# Refining a minibinder against a Flexistipes thioredoxin-like protein

The target is a thioredoxin-like fold domain-containing protein from Flexistipes.

Target sequence: MIKLELFYNSDVDNETENLAQKLKEKFADKVDIFLRDTTKDQIPESYGIINPPVAVLDGRQKIKIEGHEEFEKLIMKAIF

Starting minibinder: SERARIQAEIADLARRMTRVQAGVGRQQDLFNRLGSEETAAIIAGYDRQFDPYADRYMELMRRLQ

Computed backbone of the complex, before any changes:
């Protein structure tokens, strides 16, 4: 099952949490979704520089989150 | 029932999207080995097929929730 980590800055970002909820509702049986707050959580050093909002797919591929609907379609292309 | 009909359409869209992505996988493999503008254009064509299916899939999922 694909692991998807969504990194966000909770001080300024009130949208990525909603994106995570939408993705969980639609794709919970296909994708493990984790929400990571850059102000509180440690970021693995192997991920390099994380500039939220950004997704990390299977701990390897960084994807900048620029629009929610376009991001959802990108995830669908990974799971289909 | 209406819910069952929606679930059946979602399943059909999933099958269609899976078929499109299988085509992308085949063309991506060729592109990685040979590299061509023709292969890239074919992949872009598959993406254009995928997007309407994805839009409809997301709409129907919203109706179930």
């Amino acid at each position: 099952m694909i692991k998807l980590e969504l990194f966000y800055n909770s001080d300024v970002d009130n949208e990525t949490e909603n994106l995570a909820q939408k993705l969980k509702e639609k794709f919970a049986d296909k994708v493990d979704i984790f929400l990571r707050d850059t102000t509180k959580d440690q970021i693995p050093e192997s991920y390099g520089i994380i500039n939220p909002p950004v997704a990390v797919l299977d701990g390897r591929q960084k994807i900048k989150i620029e629009g929610h609907e376009e991001f959802e379609k990108l995830i669908m292309k990974a799971i289909f | 029932s209406e819910r069952a009909r929606i679930q059946a359409e979602i399943a059909d869209l999933a099958r269609r999207m899976t078929r499109v992505q299988a085509g992308v996988g085949r063309q991506q493999d060729l592109f990685n080995r040979l590299g061509s503008e023709e292969t890239a254009a074919i992949i872009a064509g598959y993406d254009r097929q995928f997007d309407p299916y994805a839009d409809r899939y997301m709409e129907l999922m919203r109706r179930l929730q």

All structures and binding effects here are computed estimates and would need confirming by experiment.

## The binder's second helix and its neighbors

The first candidate made the binder replacements D47R, A54L and R62W, which, according to the model, likely diminished binding relative to the starting design, the initial reference. D47 had formed a salt bridge with target K77, A54 had rested against target K73 and M76, and R62 had been near the like-charged target K26. No reliable pose emerged. Arginine may have repelled K77, or leucine crowded a tight space.

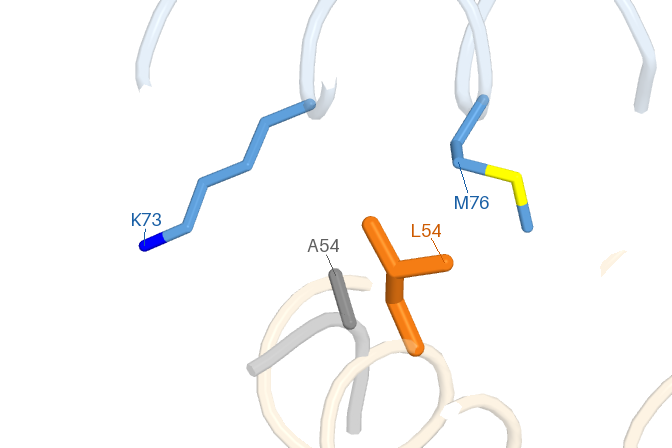
A54L beside target K73 and M76, with the old side chain gray, the new one orange and target residues blue. Here and below, any dashes link polar atoms that lie close in one sampled model; the description keeps to bonds found in a majority of the models.

With M17I, Y57V and R62D, predicted binding went down. M17, on the first helix, had touched target M76 and F80, while Y57 had met both of those and target F27. The complex could not be modelled with confidence. The shorter, branched side chains perhaps covered this hydrophobic patch poorly, outweighing any benefit of an acid near target K26.

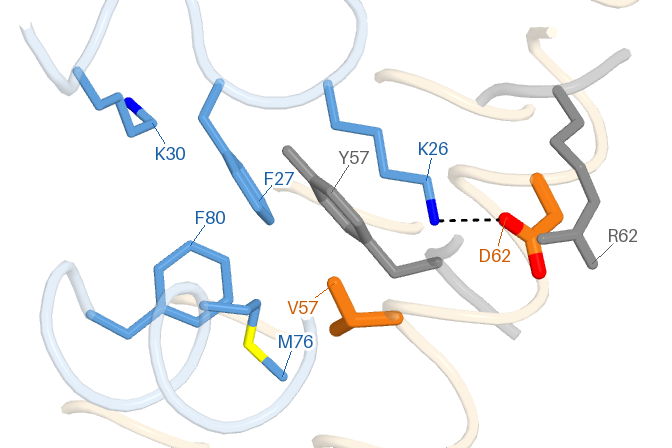
Y57V and R62D with target K26, F27, K30, M76 and F80.

For Q7L, A14S and M61F, the predicted binding outlook was positive, and this candidate became the reference. Position 7 made no lasting target contact, S14 still touched target F80, and F61 lay against target K26 as methionine had. Binder R62 gained a salt bridge with target E69 and D55 moved clear of that acid, although D47 and Q21 loosened their contact with target K77. A ring may suit the hydrocarbon stem of K26, but no replacement was tested alone.

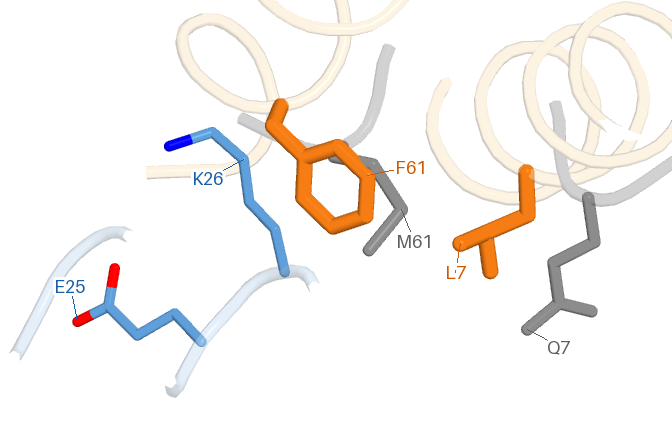
M61F and Q7L, with target E25 and K26.

The candidate carrying Q21N, Y57E and F61A had far lower predicted affinity than the reference. Q21 had hydrogen-bonded to the backbone of target K77, and the rings at 57 and 61 had covered the hydrophobic patch and target K26. No dependable pose remained. Shortening the amide, removing both rings and placing a charge against nonpolar residues could each have contributed.

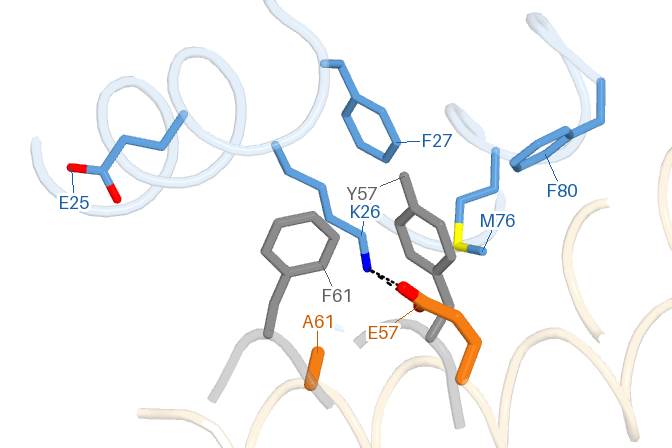
Y57E and F61A with target E25, K26, F27, M76 and F80.

The complex with F50L, D51N and A54S was predicted to be much weaker than the reference. F50 had nestled against target M76, K77 and F80, with D51 pairing with K77 and A54 alongside. The model found no convincing arrangement, suggesting that even conservative changes in size, charge and polarity were costly when combined here.

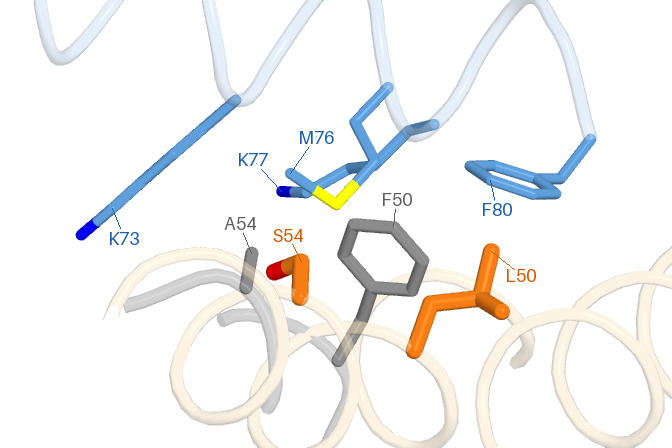
F50L and A54S with target K73, M76, K77 and F80.

## The outskirts of the interface

The model indicated that G25A, N32D and R33Q likely enhanced binding, and all were carried forward. None of these first-helix positions held a steady target contact before or after. Binder R62 lost its salt bridge and D55 again approached target E69, so the contacts did not explain the gain. Alanine favors a helix more than glycine does, which may have helped.

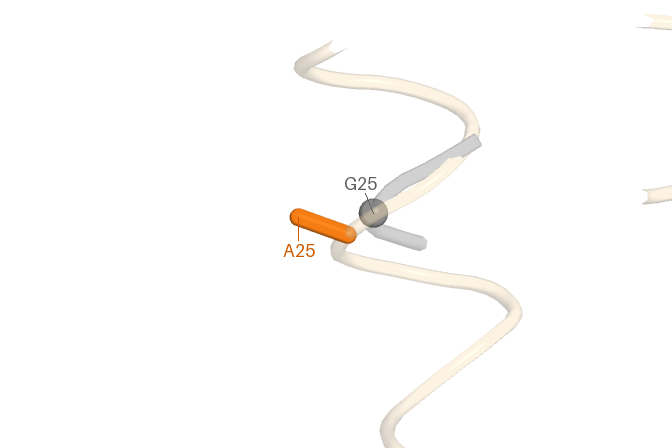
G25A, with no target residue close enough to be drawn.

## Around target K73, M76, K77 and F80

When D47E and D51K were introduced, computed binding fell sharply. D47 had only grazed target K77, whereas D51 had formed a salt bridge with it. The candidate had no trustworthy pose, plausibly because K51 put a positive charge beside target K73 and K77.

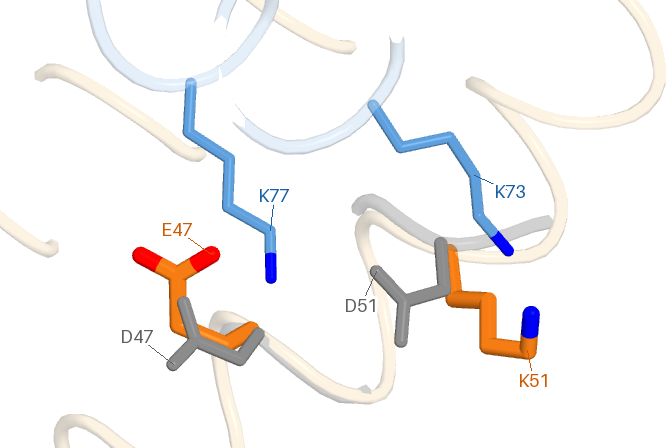
D47E and D51K with target K73 and K77, the variant laid onto the earlier design's pose.

The predicted outlook for T18Y, F50I and Q65L was strongly negative. T18 had just brushed target F80, and Q65, at the binder's tip, had skimmed target E25. The binding mode became uncertain. Losing the well-embedded F50 ring was a reasonable suspect, although a bulky tyrosine at 18 could also have interfered.

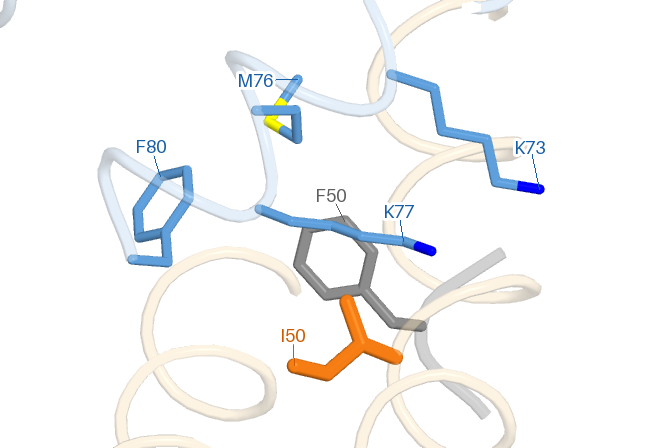
F50I with target K73, M76, K77 and F80.

With S14E, Q49E and M58E, modelled affinity decreased relative to the reference. E14 kept its contact with target F80 and added a salt bridge to target K30, while position 49 stayed out of contact. E58 paired with target K26, but approached the like-charged target E72 and gave up methionine's packing against target E69, E72, K73 and M76. The new salt bridges apparently did not make up the cost.

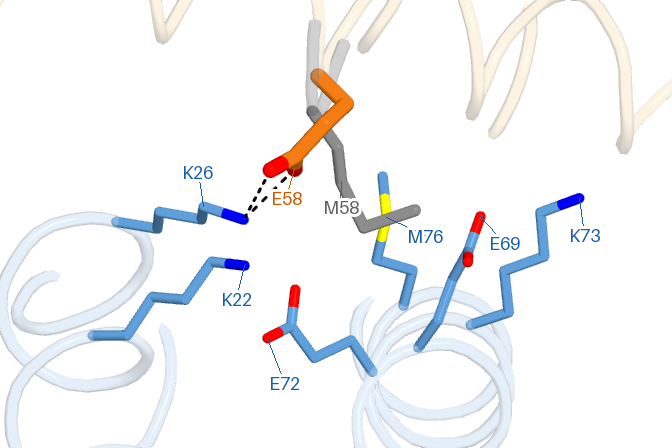
M58E with target K22, K26, E69, E72, K73 and M76.

The complex with F50M alone was expected to bind far less tightly than the reference. Methionine kept contact with target K77 but lost M76 and F80. New salt bridges, from binder D47 to target K77 and binder D51 to target K73, did not compensate. This isolated replacement suggested that a flexible hydrophobic chain could not stand in for the broad ring.

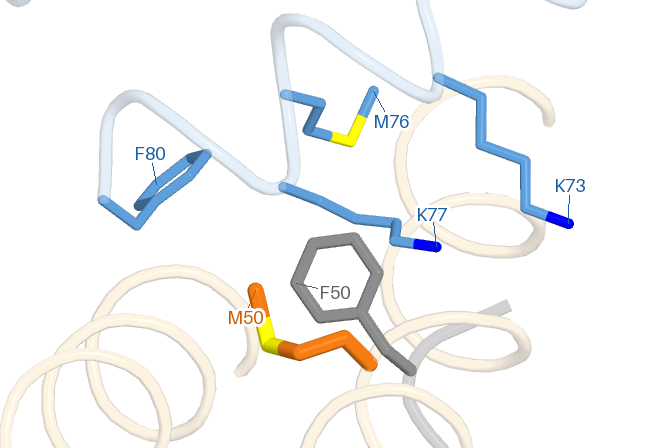
F50M with target K73, M76, K77 and F80.

By the model's estimate, D51E, D55L and Q65F likely weakened binding. The longer E51 switched its salt bridge from target K77 to K73, and binder D47 took up K77. L55 escaped the repulsion from target E69 but merely leaned on K73, where aspartate had paired with its charge. F65 remained marginal. The original aspartates seemed better matched to these lysines.

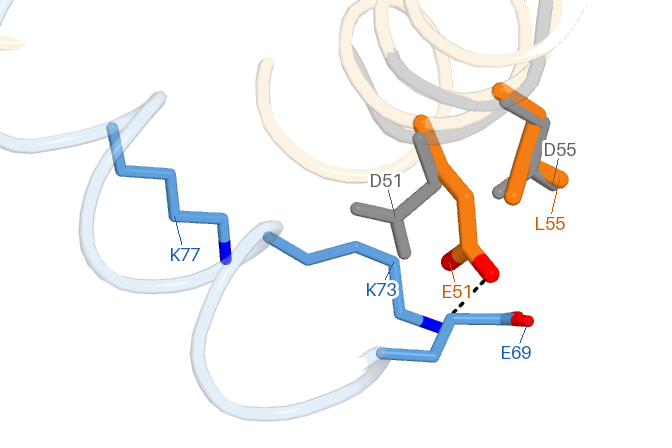
D55L and D51E with target E69, K73 and K77.

Making M17W on its own sent predicted binding steeply down. Methionine had fitted against target M76 and F80, and with tryptophan the model could not settle on a pose. The large, rigid ring was probably too much for that space.

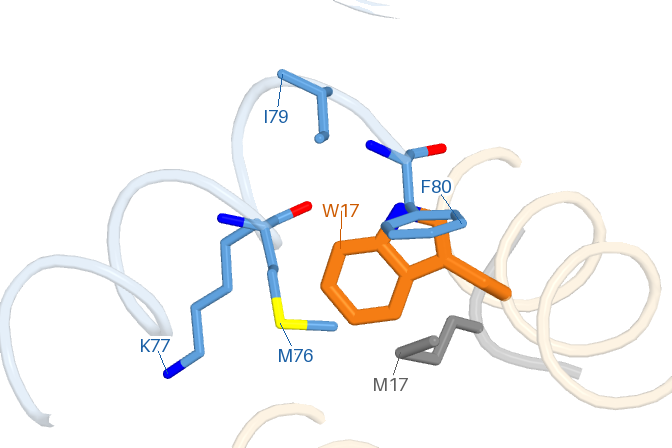
M17W with target M76, K77, I79 and F80, the variant laid onto the earlier design's pose.

For S14F, F50M and A54E, the computed outlook was very unfavorable, and no credible pose was found. F50M had already been damaging alone. Added bulk at 14, next to target F80, and a charge at 54, next to target M76, offered no rescue.

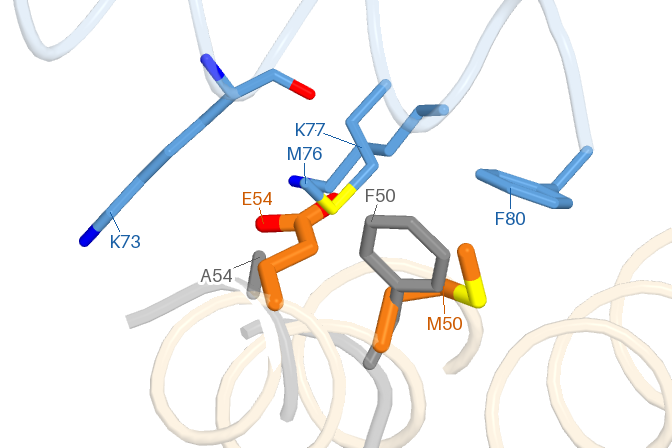
A54E and F50M with target K73, M76, K77 and F80.

The candidate with D55K and Q65L showed lower predicted affinity than the reference. K55 lost the salt bridge to target K73 and found no steady partner, even with target E69 nearby. Binder M58 also slipped off E69 and K73, while L65 hardly engaged the target. Pairing with K73 appeared to matter more than avoiding E69.

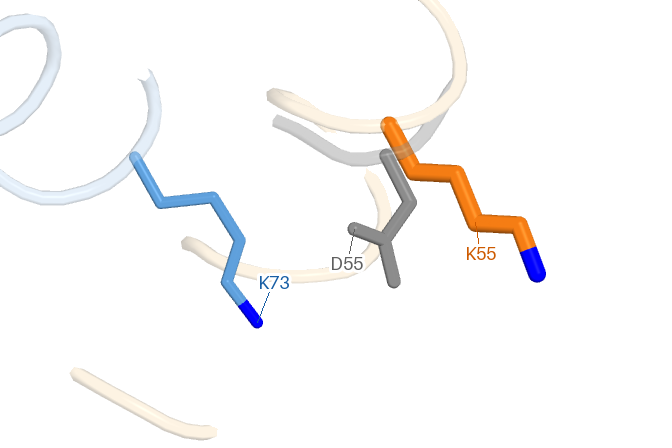
D55K with target K73.

The F50E complex was modelled as binding much less tightly than the reference, with no well-defined pose. Although target lysines were close, a carboxylate presumably could not replace the ring's nonpolar contact with target M76 and F80.

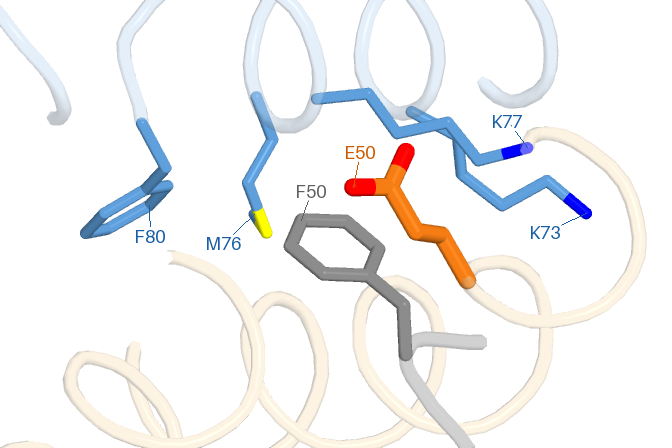
F50E with target K73, M76, K77 and F80.

## Around target F27, E69 and E72

According to the model, Y57F likely enhanced binding greatly, and it became the reference. Phenylalanine kept tyrosine's contacts with target F27, M76 and F80, and binder D47 regained its salt bridge with target K77. Only a hydroxyl was removed, suggesting that the site welcomed the ring but penalized a polar group.

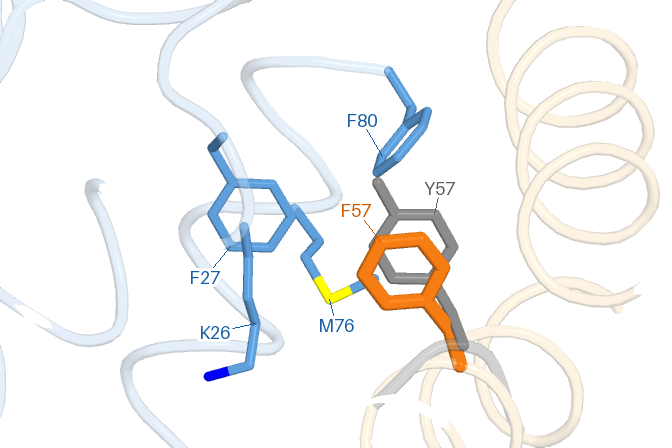
Y57F with target K26, F27, M76 and F80.

With G35P and M58Q, predicted binding went up, and both replacements were kept. Position 35, in the loop between the helices, stayed clear of the target, though proline may have stiffened the turn. Q58 lost methionine's contact with target M76 but still lay against E72 and K73, and it hydrogen-bonded to the backbone of target E69. The D47 salt bridge disappeared again. Unlike glutamate, a neutral amide could sit here without repelling E72, but its contribution was not separated from proline's.

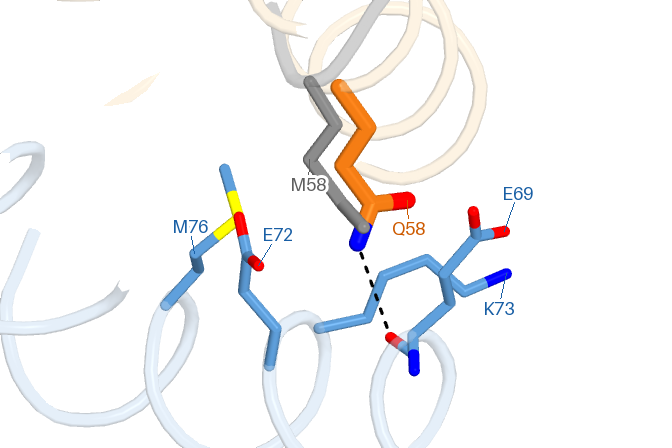
M58Q with target E69, E72, K73 and M76.

## What the target wants from a binder

That candidate was the best overall, with a confidently modelled interface and far better predicted binding than the start. It carried Q7L, A14S, G25A, N32D, R33Q, G35P, Y57F, M58Q and M61F.

Final sequence: SERARILAEIADLSRRMTRVQAGVARQQDLFDQLPSEETAAIIAGYDRQFDPYADRFQELFRRLQ

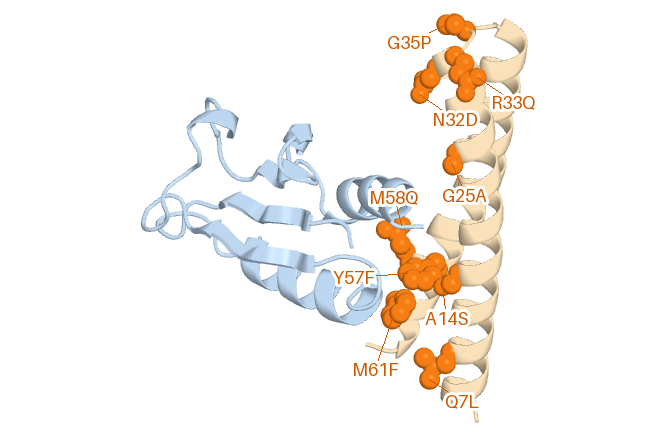
The final complex, with the target pale blue, the binder pale orange and side chains that differ from the start as orange spheres.

The predictions favor a hydrophobic center over target F27, M76 and F80, built from binder F50, F57 and M17. Single replacements gave the clearest evidence: phenylalanine was preferred to methionine or glutamate at 50 and to tyrosine at 57, and methionine to tryptophan at 17.

Around that center, with less certainty because the replacements came in groups, they favor small residues at binder positions 14 and 54, and F61 against target K26. Binder D51 and D55 pair with target K77 and K73, and binder R62 with target E69. Glutamines at 21 and 58 reach the target backbone at K77 and E69.

The predictions disfavor losing the central rings, crowding position 17, placing polar groups on the hydrophobic patch and facing the target's lysines with positive charges. Extra salt bridges did not rescue candidates that gave up packing.